Q: Which surface of the target does this antibody Fv cover?

A: The target is 30S ribosomal protein S5 from Paracoccus, possibly just one domain of it. The Fv covers a strand and loop near the start of the sequence, plus the end of a helix. All structures and binding outcomes here come from prediction, and none has been measured.

Q: The target sequence is: MTGIPDFTISKLTVIDGQPNTRGNRLLASFNLNMPITAVTGCVLIEKAEGIVAAYGPTGKTPGGHKASANITDPVLARAVTRRAAVIYGAFTGREMSDE

The starting design is: VH: QVQLVQSGAEVRKPGASVKVSCKASGDTLTNVIISWVRQAPGQGLEWMGGIFPVYTATNYAQAFQGRVTITANESTSTAYMELSSLRSEDTAIYYCARFDVTLRAFDYWGAGTLVTVSS VL: DIQMTQSPSTLSASIGDRVTITCRASEGISDSLAWYQQKPGKAPKLLIYKASTLYSGAPSRFSGSGSGTDFTLTISSLQPDDFATYYCQQYYSSPATFGGGTKLEIK

Modelled complex:
């Protein structure tokens, strides 16, 4: 019995972007699906130290302010990260760490 | 026992699009990656991209990014590859192949679909 | 992209010969290399994966060796069924890339 809701990942697209000024790189985008919500535009990011993490989408309100969807439960966030990393690794051959 | 059955040969003019299908027989597309590899006349093999149908996850070779779209229908166990803005250099046999993640190799191949692009 | 350089491009040999085909990667790919056999008008068939592991159903006269950048496919005693084109392939890094092929012909 797990303590997290069921989820699926769909439409994961490998991007393999260049590092930004902080050394973070966009590896992939994907959709996160759960029983009561679907979050499009999630991303798998490789941080400068080589650790990967999944994040929800970011965007802007009509007034130009930042908007985002966040995965606030750390157990769910890690589970989503691990599954996105497995799918990404299957395509790219890269071993990924979430620690 | 896995067979990948591909659609028939296609002829197209430059600038058109073509869509090739690949149906898995004897198994489903569950937990497999289906890739597309092409072979121009007298040339070697070129990986174009692939799909992990359970996740609708895709990866495209940079040379084809923006021109290729790979999709799948799990209910019919069929993957599709669509190539747009065709050029004569796209004349080739297009194979679908199953990628085994553990082997890191293509263990089952379709028979190929000849696509001819001519004016 | 990782370039795979295969040699020779054409090889003539007699039944019973020991045949060696080489493949070189432009950068290290560990053991992430596969070998395929392709006959005219047919799709490739997997022979060897992970550089040296014989695929189920491939004849035991086929063997592979190497790691890093230099790889070899060996046929210990050539049989009539072995006249074909052979390709190496890496999937250490996307995109998957193939060697240019070695056509093995009867002498």
């Amino acid at each position: 019995m797990t303590g997290i809701p069921d989820f699926t990942i769909s439409k994961l697209t490998v991007i393999d972007g260049q590092p930004n000024t902080r050394g973070n790189r966009l590896l992939a985008s994907f959709n996160l699906n759960m029983p009561i919500t679907a979050v499009t535009g999630c991303v798998l990011i490789e941080k400068a130290e080589g650790i990967v993490a999944a994040y929800g989408p970011t965007g802007k309100t009509p007034g130009g302010h930042k908007a985002s969807a966040n995965i606030t439960d750390p157990v769910l966030a890690r589970a989503v990260t691990r599954r996105a990393a497995v799918i990404y690794g299957a395509f790219t051959g890269r071993e990924m760490s979430d620690e | 026992q896995v067979q990948l059955v591909q659609s028939g040969a296609e002829v197209r003019k430059p600038g058109a699009s073509v869509k090739v299908s690949c149906k898995a027989s004897g198994d489903t597309l569950t937990n497999v990656i289906i890739s597309w590899v092409r072979q121009a006349p007298g040339q070697g093999l070129e990986w174009m991209g692939g799909i992990f149908p359970v996740y609708t996850a895709t990866n495209y070779a940079q040379a084809f990014q923006g021109r290729v779209t790979i999709t799948a229908n799990e209910s019919t166990s069929t993957a599709y590859m669509e190539l747009s803005s065709l050029r004569s250099e796209d004349t080739a046999i297009y194979y679908c192949a199953r990628f085994d993640v553990t082997l890191r190799a293509f263990d089952y191949w379709g028979a190929g679909t000849l696509v001819t692009v001519s004016s | 992209d990782i370039q795979m350089t295969q040699s020779p491009s054409t090889l003539s040999a007699s039944i019973g010969d020991r045949v060696t085909i080489t493949c070189r990667a432009s950068e290290g790919i560990s053991d992430s290399l596969a070998w395929y056999q392709q006959k005219p008008g047919k799709a490739p068939k997997l022979l060897i994966y992970k550089a040296s592991t014989l695929y189920s159903g491939a004849p035991s006269r086929f063997s592979g060796s190497g790691s890093g950048t230099d790889f070899t496919l060996t046929i210990s005693s050539l049989q009539p069924d072995d006249f074909a084109t052979y390709y190496c392939q890496q999937y250490y890094s996307s995109p998957a890339t193939f060697g240019g092929g070695t056509k093995l012909e009867i002498k």

With each chain numbered sequentially, what touches what?

A: Heavy CDR-H2 runs along target K11 to V14, making backbone hydrogen bonds. Heavy I33, F52, A57 and N59 gather around target F91, joined by light Y91.

Q: How does the first trial, heavy R104E + light S94R, fare?

A: It scores far below the start. Heavy R104 in CDR-H3 rests against target G93, and light S94 in CDR-L3 against target T92. With one charge reversed and another added, no reliable binding arrangement emerges. Either swap could be responsible.

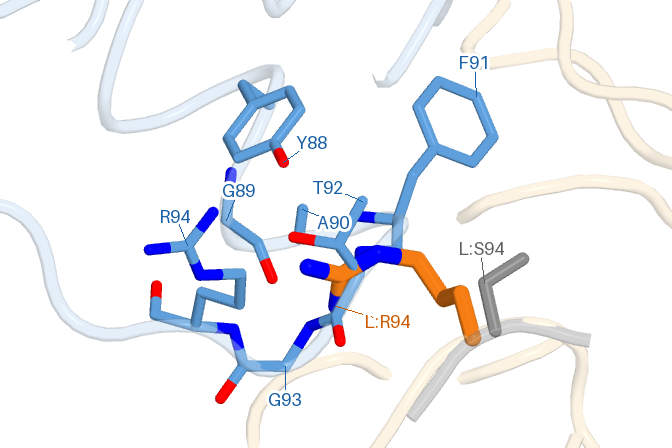
Light S94R laid onto the earlier pose near target F91, T92 and G93, with the old side chain gray, the new orange and the target blue. Throughout, dashed lines are the polar contacts of just the one model drawn; a bond that most other predictions lack is treated as absent in the text.

Q: What about light S93R, in CDR-L3?

A: It ranks lower. The serine only grazes target T92, yet the arginine leaves the placement uncertain. A long, charged side chain may be hard to fit here.

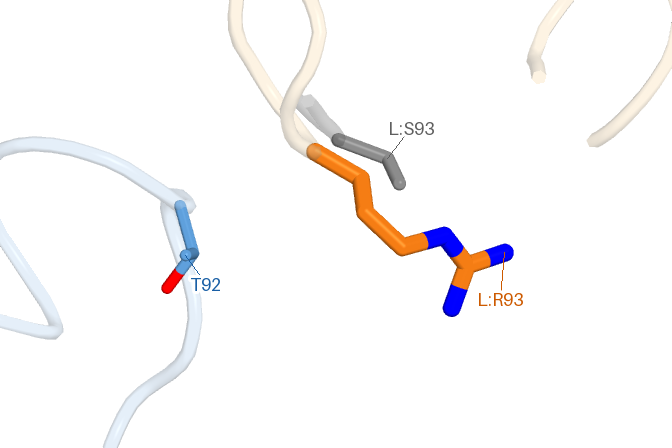
Light S93R laid onto the earlier pose, beside target T92.

Q: And heavy Y55V + light Y91W?

A: The predicted effect is strongly negative. Heavy Y55 makes a backbone hydrogen bond to target K11 and leans on target I87, while light Y91 contacts target F91 and bonds to its backbone. Shrinking one and enlarging the other yields no dependable complex, and their effects can't be separated.

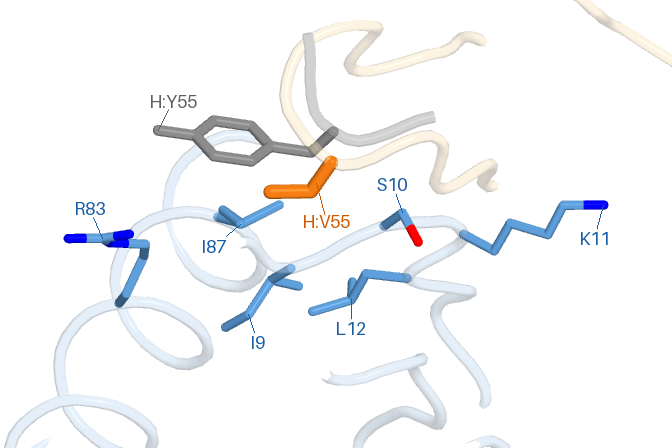
Heavy Y55V laid onto the earlier pose, near target K11 and I87.

Q: What does heavy N59V + heavy R104M do?

A: It underperforms badly in silico. Heavy N59 lies against target V14 and F91, so a hydrophobic valine might seem suitable. Combined with the loss of charge at heavy 104, though, it gives no settled docking.

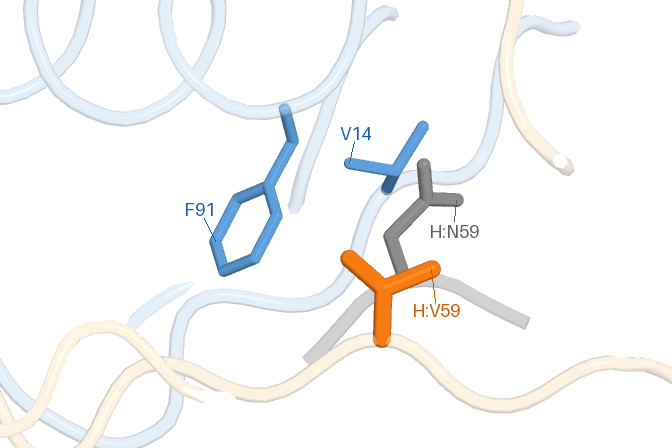
Heavy N59V with target V14 and F91.

Q: How about heavy A57I, in CDR-H2?

A: That ranks far lower. The alanine's methyl group nestles against target L12 and F91. Isoleucine probably needs more room than exists, and the binding mode becomes uncertain.

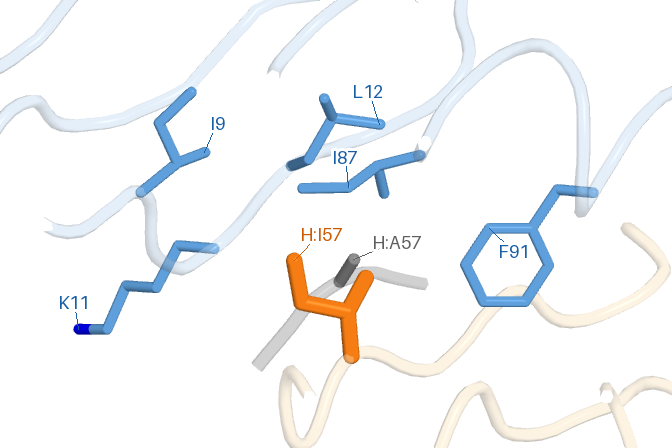
Heavy A57I with target L12, I87 and F91.

Q: And heavy I33F, in CDR-H1?

A: It scores well below the start, with no trustworthy placement. The isoleucine sits against target A90 and F91, where a rigid ring may be too bulky.

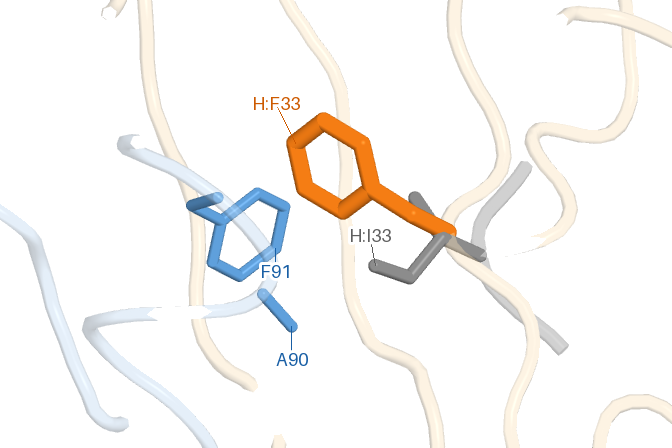
Heavy I33F laid onto the earlier pose, near target A90 and F91.

Q: What comes of heavy F52M + heavy T56E, both in CDR-H2?

A: The pair scores above the start and becomes the current lead. The flexible methionine keeps phenylalanine's contacts with target A90 and F91. Heavy 56 still lies against target K11, but trades a backbone hydrogen bond for a salt bridge to that lysine. Charge pairing is a plausible benefit, though neither swap is isolated.

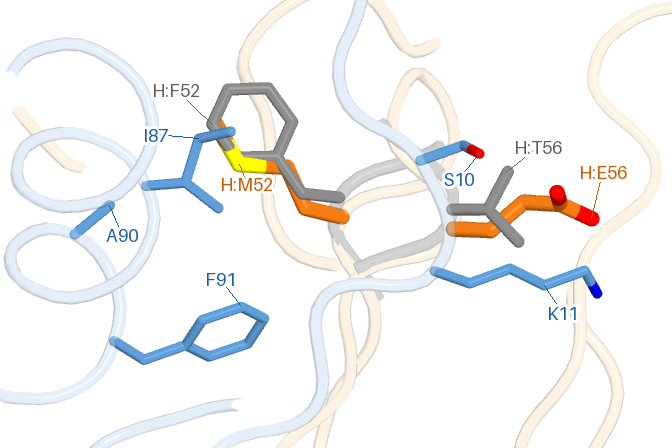
Heavy F52M + T56E with target K11, A90 and F91.

Q: On that background, what about heavy A57G?

A: The predicted effect is sharply negative, and no convincing complex forms. Glycine removes the methyl touching target L12 and F91 and may loosen the backbone. Since isoleucine also does poorly, alanine seems to be the size that fits.

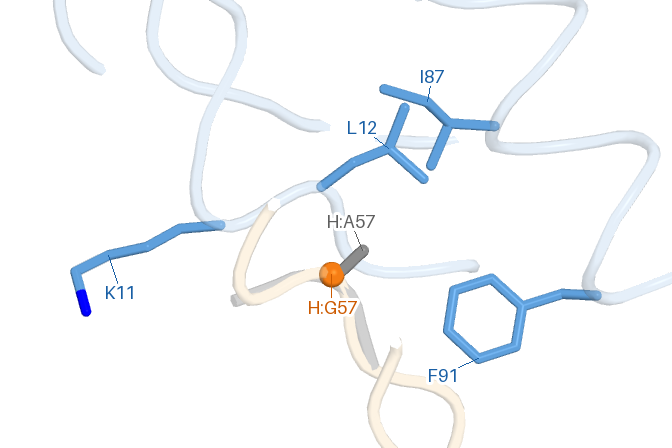
Heavy A57G with target L12, I87 and F91.

Q: And heavy Y55V + heavy N59L?

A: This ranks far below the current lead. The swaps remove the ring beside target I87 and the amide beside target V14 and F91, and the docking becomes unreliable. Both trials containing Y55V fare poorly, but each includes another swap.

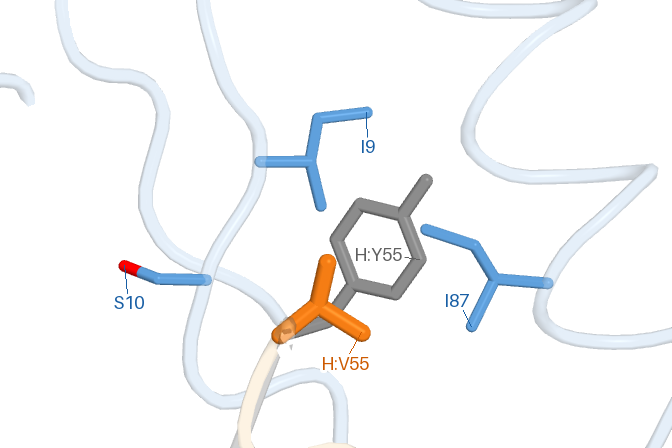
Heavy Y55V with target I9, S10 and I87.

Q: What happens with heavy T58V + light Y91S?

A: It scores about level, so the current lead stays. Heavy V58 keeps the hydrogen bonds to target L12 and V14, which use the backbone and need no hydroxyl, and adds contact with target T13. Light Y91 has no consistent target contact in this lead, and neither does serine.

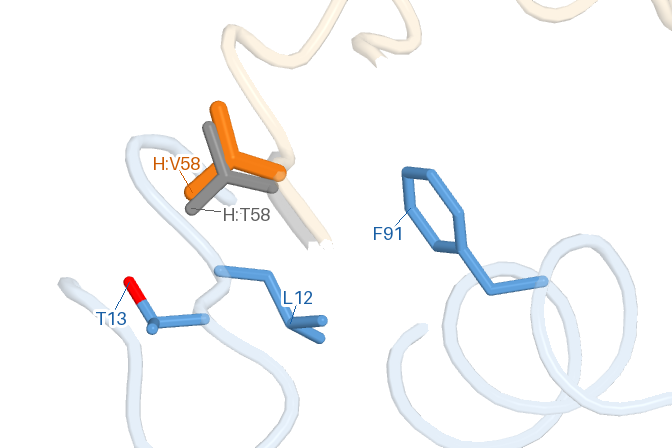
Heavy T58V with target L12, T13 and F91.

Q: How does heavy M52F + heavy T102S do?

A: It underperforms the current lead by a wide margin in silico, leaving no clear binding mode. Phenylalanine returns to the position facing target A90 and F91, while heavy T102 in CDR-H3 has no regular target contact. Methionine may matter, but the serine could instead be disturbing its own loop.

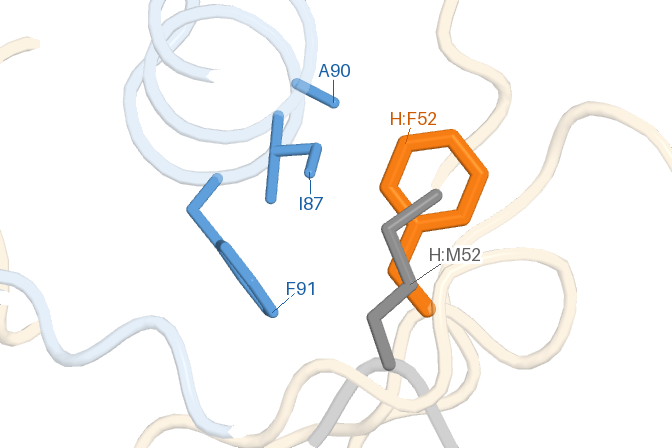
Heavy M52F with target I87, A90 and F91.

Q: What about heavy Y55N?

A: It outperforms the current lead in silico and replaces it. Asparagine keeps the backbone hydrogen bond to target K11 and gives up the contact with target I87. Losing a contact doesn't explain a gain, but a small polar residue may suit the shape of this CDR-H2 turn.

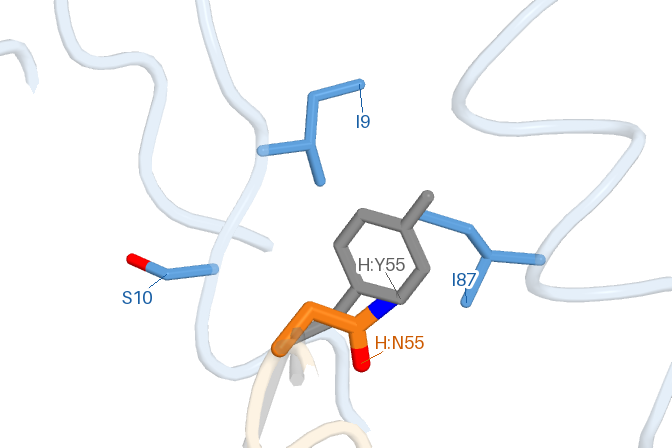
Heavy Y55N with target I9, S10 and I87.

Q: And heavy R104N?

A: It scores far below the new lead. The arginine brushes target G89 through G93, whereas the shorter, neutral asparagine makes no lasting contact. Heavy E56 also stops packing against target K11, suggesting an effect across the interface.

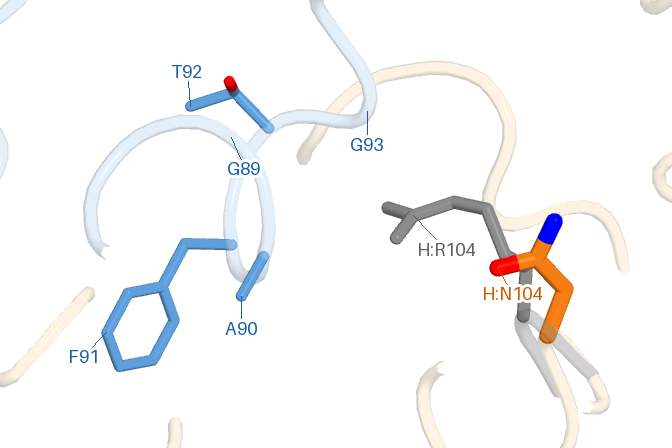
Heavy R104N with target G89 through G93.

Q: What does light S32N, in CDR-L1, change?

A: The predicted effect is roughly neutral, and the swap isn't kept. Neither small polar residue engages the target consistently.

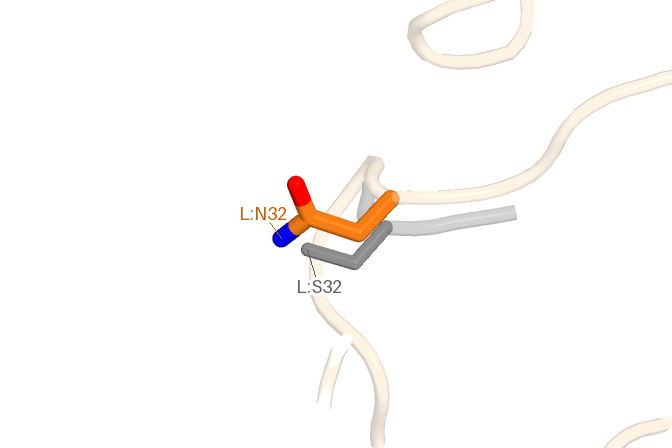
Light S32N, with no target residue near enough to draw.

Q: How about heavy I33Y?

A: It ranks much lower, without a credible placement. Like phenylalanine, tyrosine puts a ring where isoleucine meets target A90 and F91, which again suggests crowding.

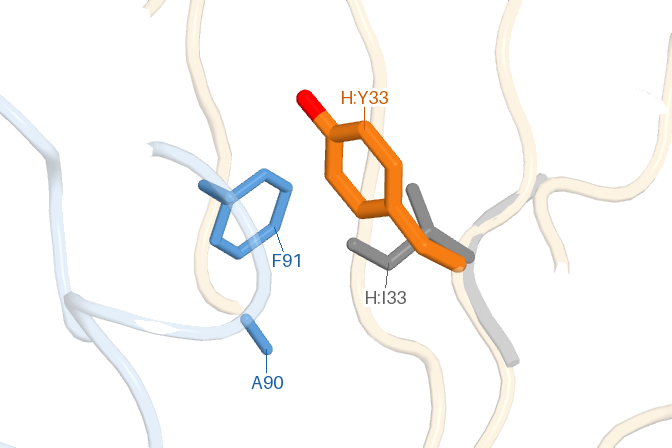
Heavy I33Y laid onto the earlier pose, near target A90 and F91.

Q: And heavy R104M alone?

A: The predicted effect is heavily negative, and the docking is no longer dependable. Methionine is long but uncharged, so reach alone seems insufficient. Arginine's positive tip may suit the helix end at target G89 to G93, or support its own loop; such light contacts don't settle which.

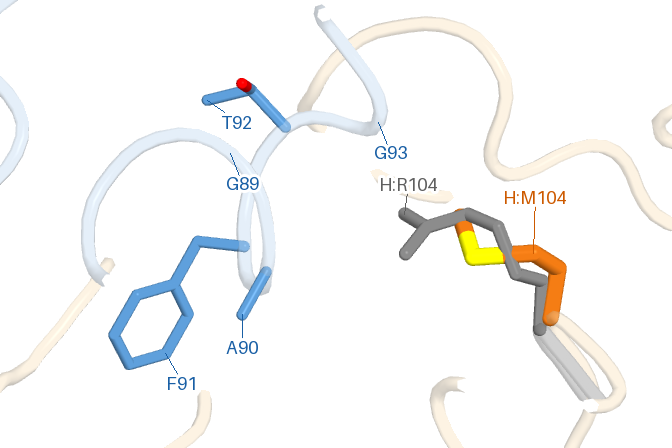
Heavy R104M with target G89 through G93.

Q: What about heavy N55I?

A: It scores far below the current lead. Isoleucine keeps the backbone bond to target K11 and restores contact with target I87, and heavy T58 gains a hydrogen bond to target T13. These added contacts don't explain the drop. The branched side chain may strain a turn that accommodates asparagine more easily than either isoleucine or tyrosine.

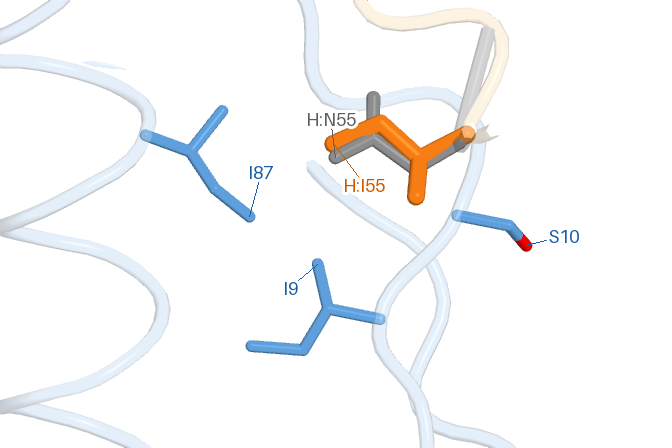
Heavy N55I with target I9, S10 and I87.

Q: Which design comes out best overall?

A: The one carrying heavy F52M + Y55N + T56E. It ranks far higher than the start, with a moderately confident predicted interface.

Its sequence is: VH: QVQLVQSGAEVRKPGASVKVSCKASGDTLTNVIISWVRQAPGQGLEWMGGIMPVNEATNYAQAFQGRVTITANESTSTAYMELSSLRSEDTAIYYCARFDVTLRAFDYWGAGTLVTVSS VL: DIQMTQSPSTLSASIGDRVTITCRASEGISDSLAWYQQKPGKAPKLLIYKASTLYSGAPSRFSGSGSGTDFTLTISSLQPDDFATYYCQQYYSSPATFGGGTKLEIK

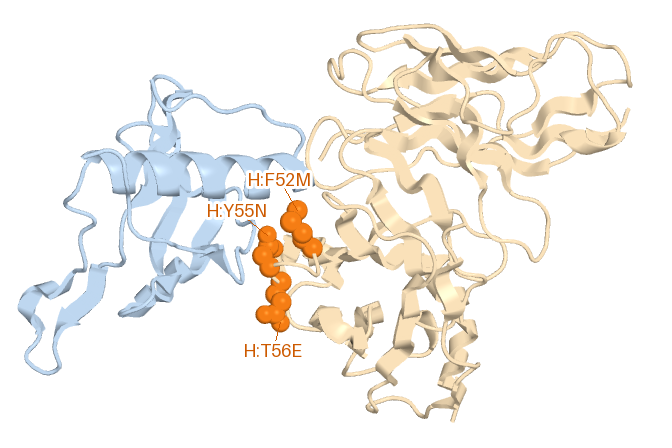
The final complex, with the target pale blue, the binder pale orange and side chains that differ from the start as orange spheres.

Q: So what does this target want from a binder?

A: The predictions favor a CDR-H2 that pairs its backbone with target K11, L12 and V14 through heavy 55 and 58. They prefer small, polar asparagine at heavy 55, while threonine or valine appears acceptable at heavy 58. Glutamate at heavy 56, facing target K11, and flexible methionine at heavy 52, against target F91, are favored as a pair.

Around target F91, they favor a close fit, with aliphatic isoleucine at heavy 33 and alanine at heavy 57. Heavy N59 and light Y91 also touch that ring in the final model, heavy V101 meets target A90, and light S94 meets target T92, though none is tested alone. Arginine is preferred at heavy 104 despite its faint contacts.

The swaps to avoid, by these predictions, are aromatic rings at heavy 33, glycine or bulk at heavy 57, isoleucine at heavy 55, arginine at light 93, and removal of the positive charge at heavy 104.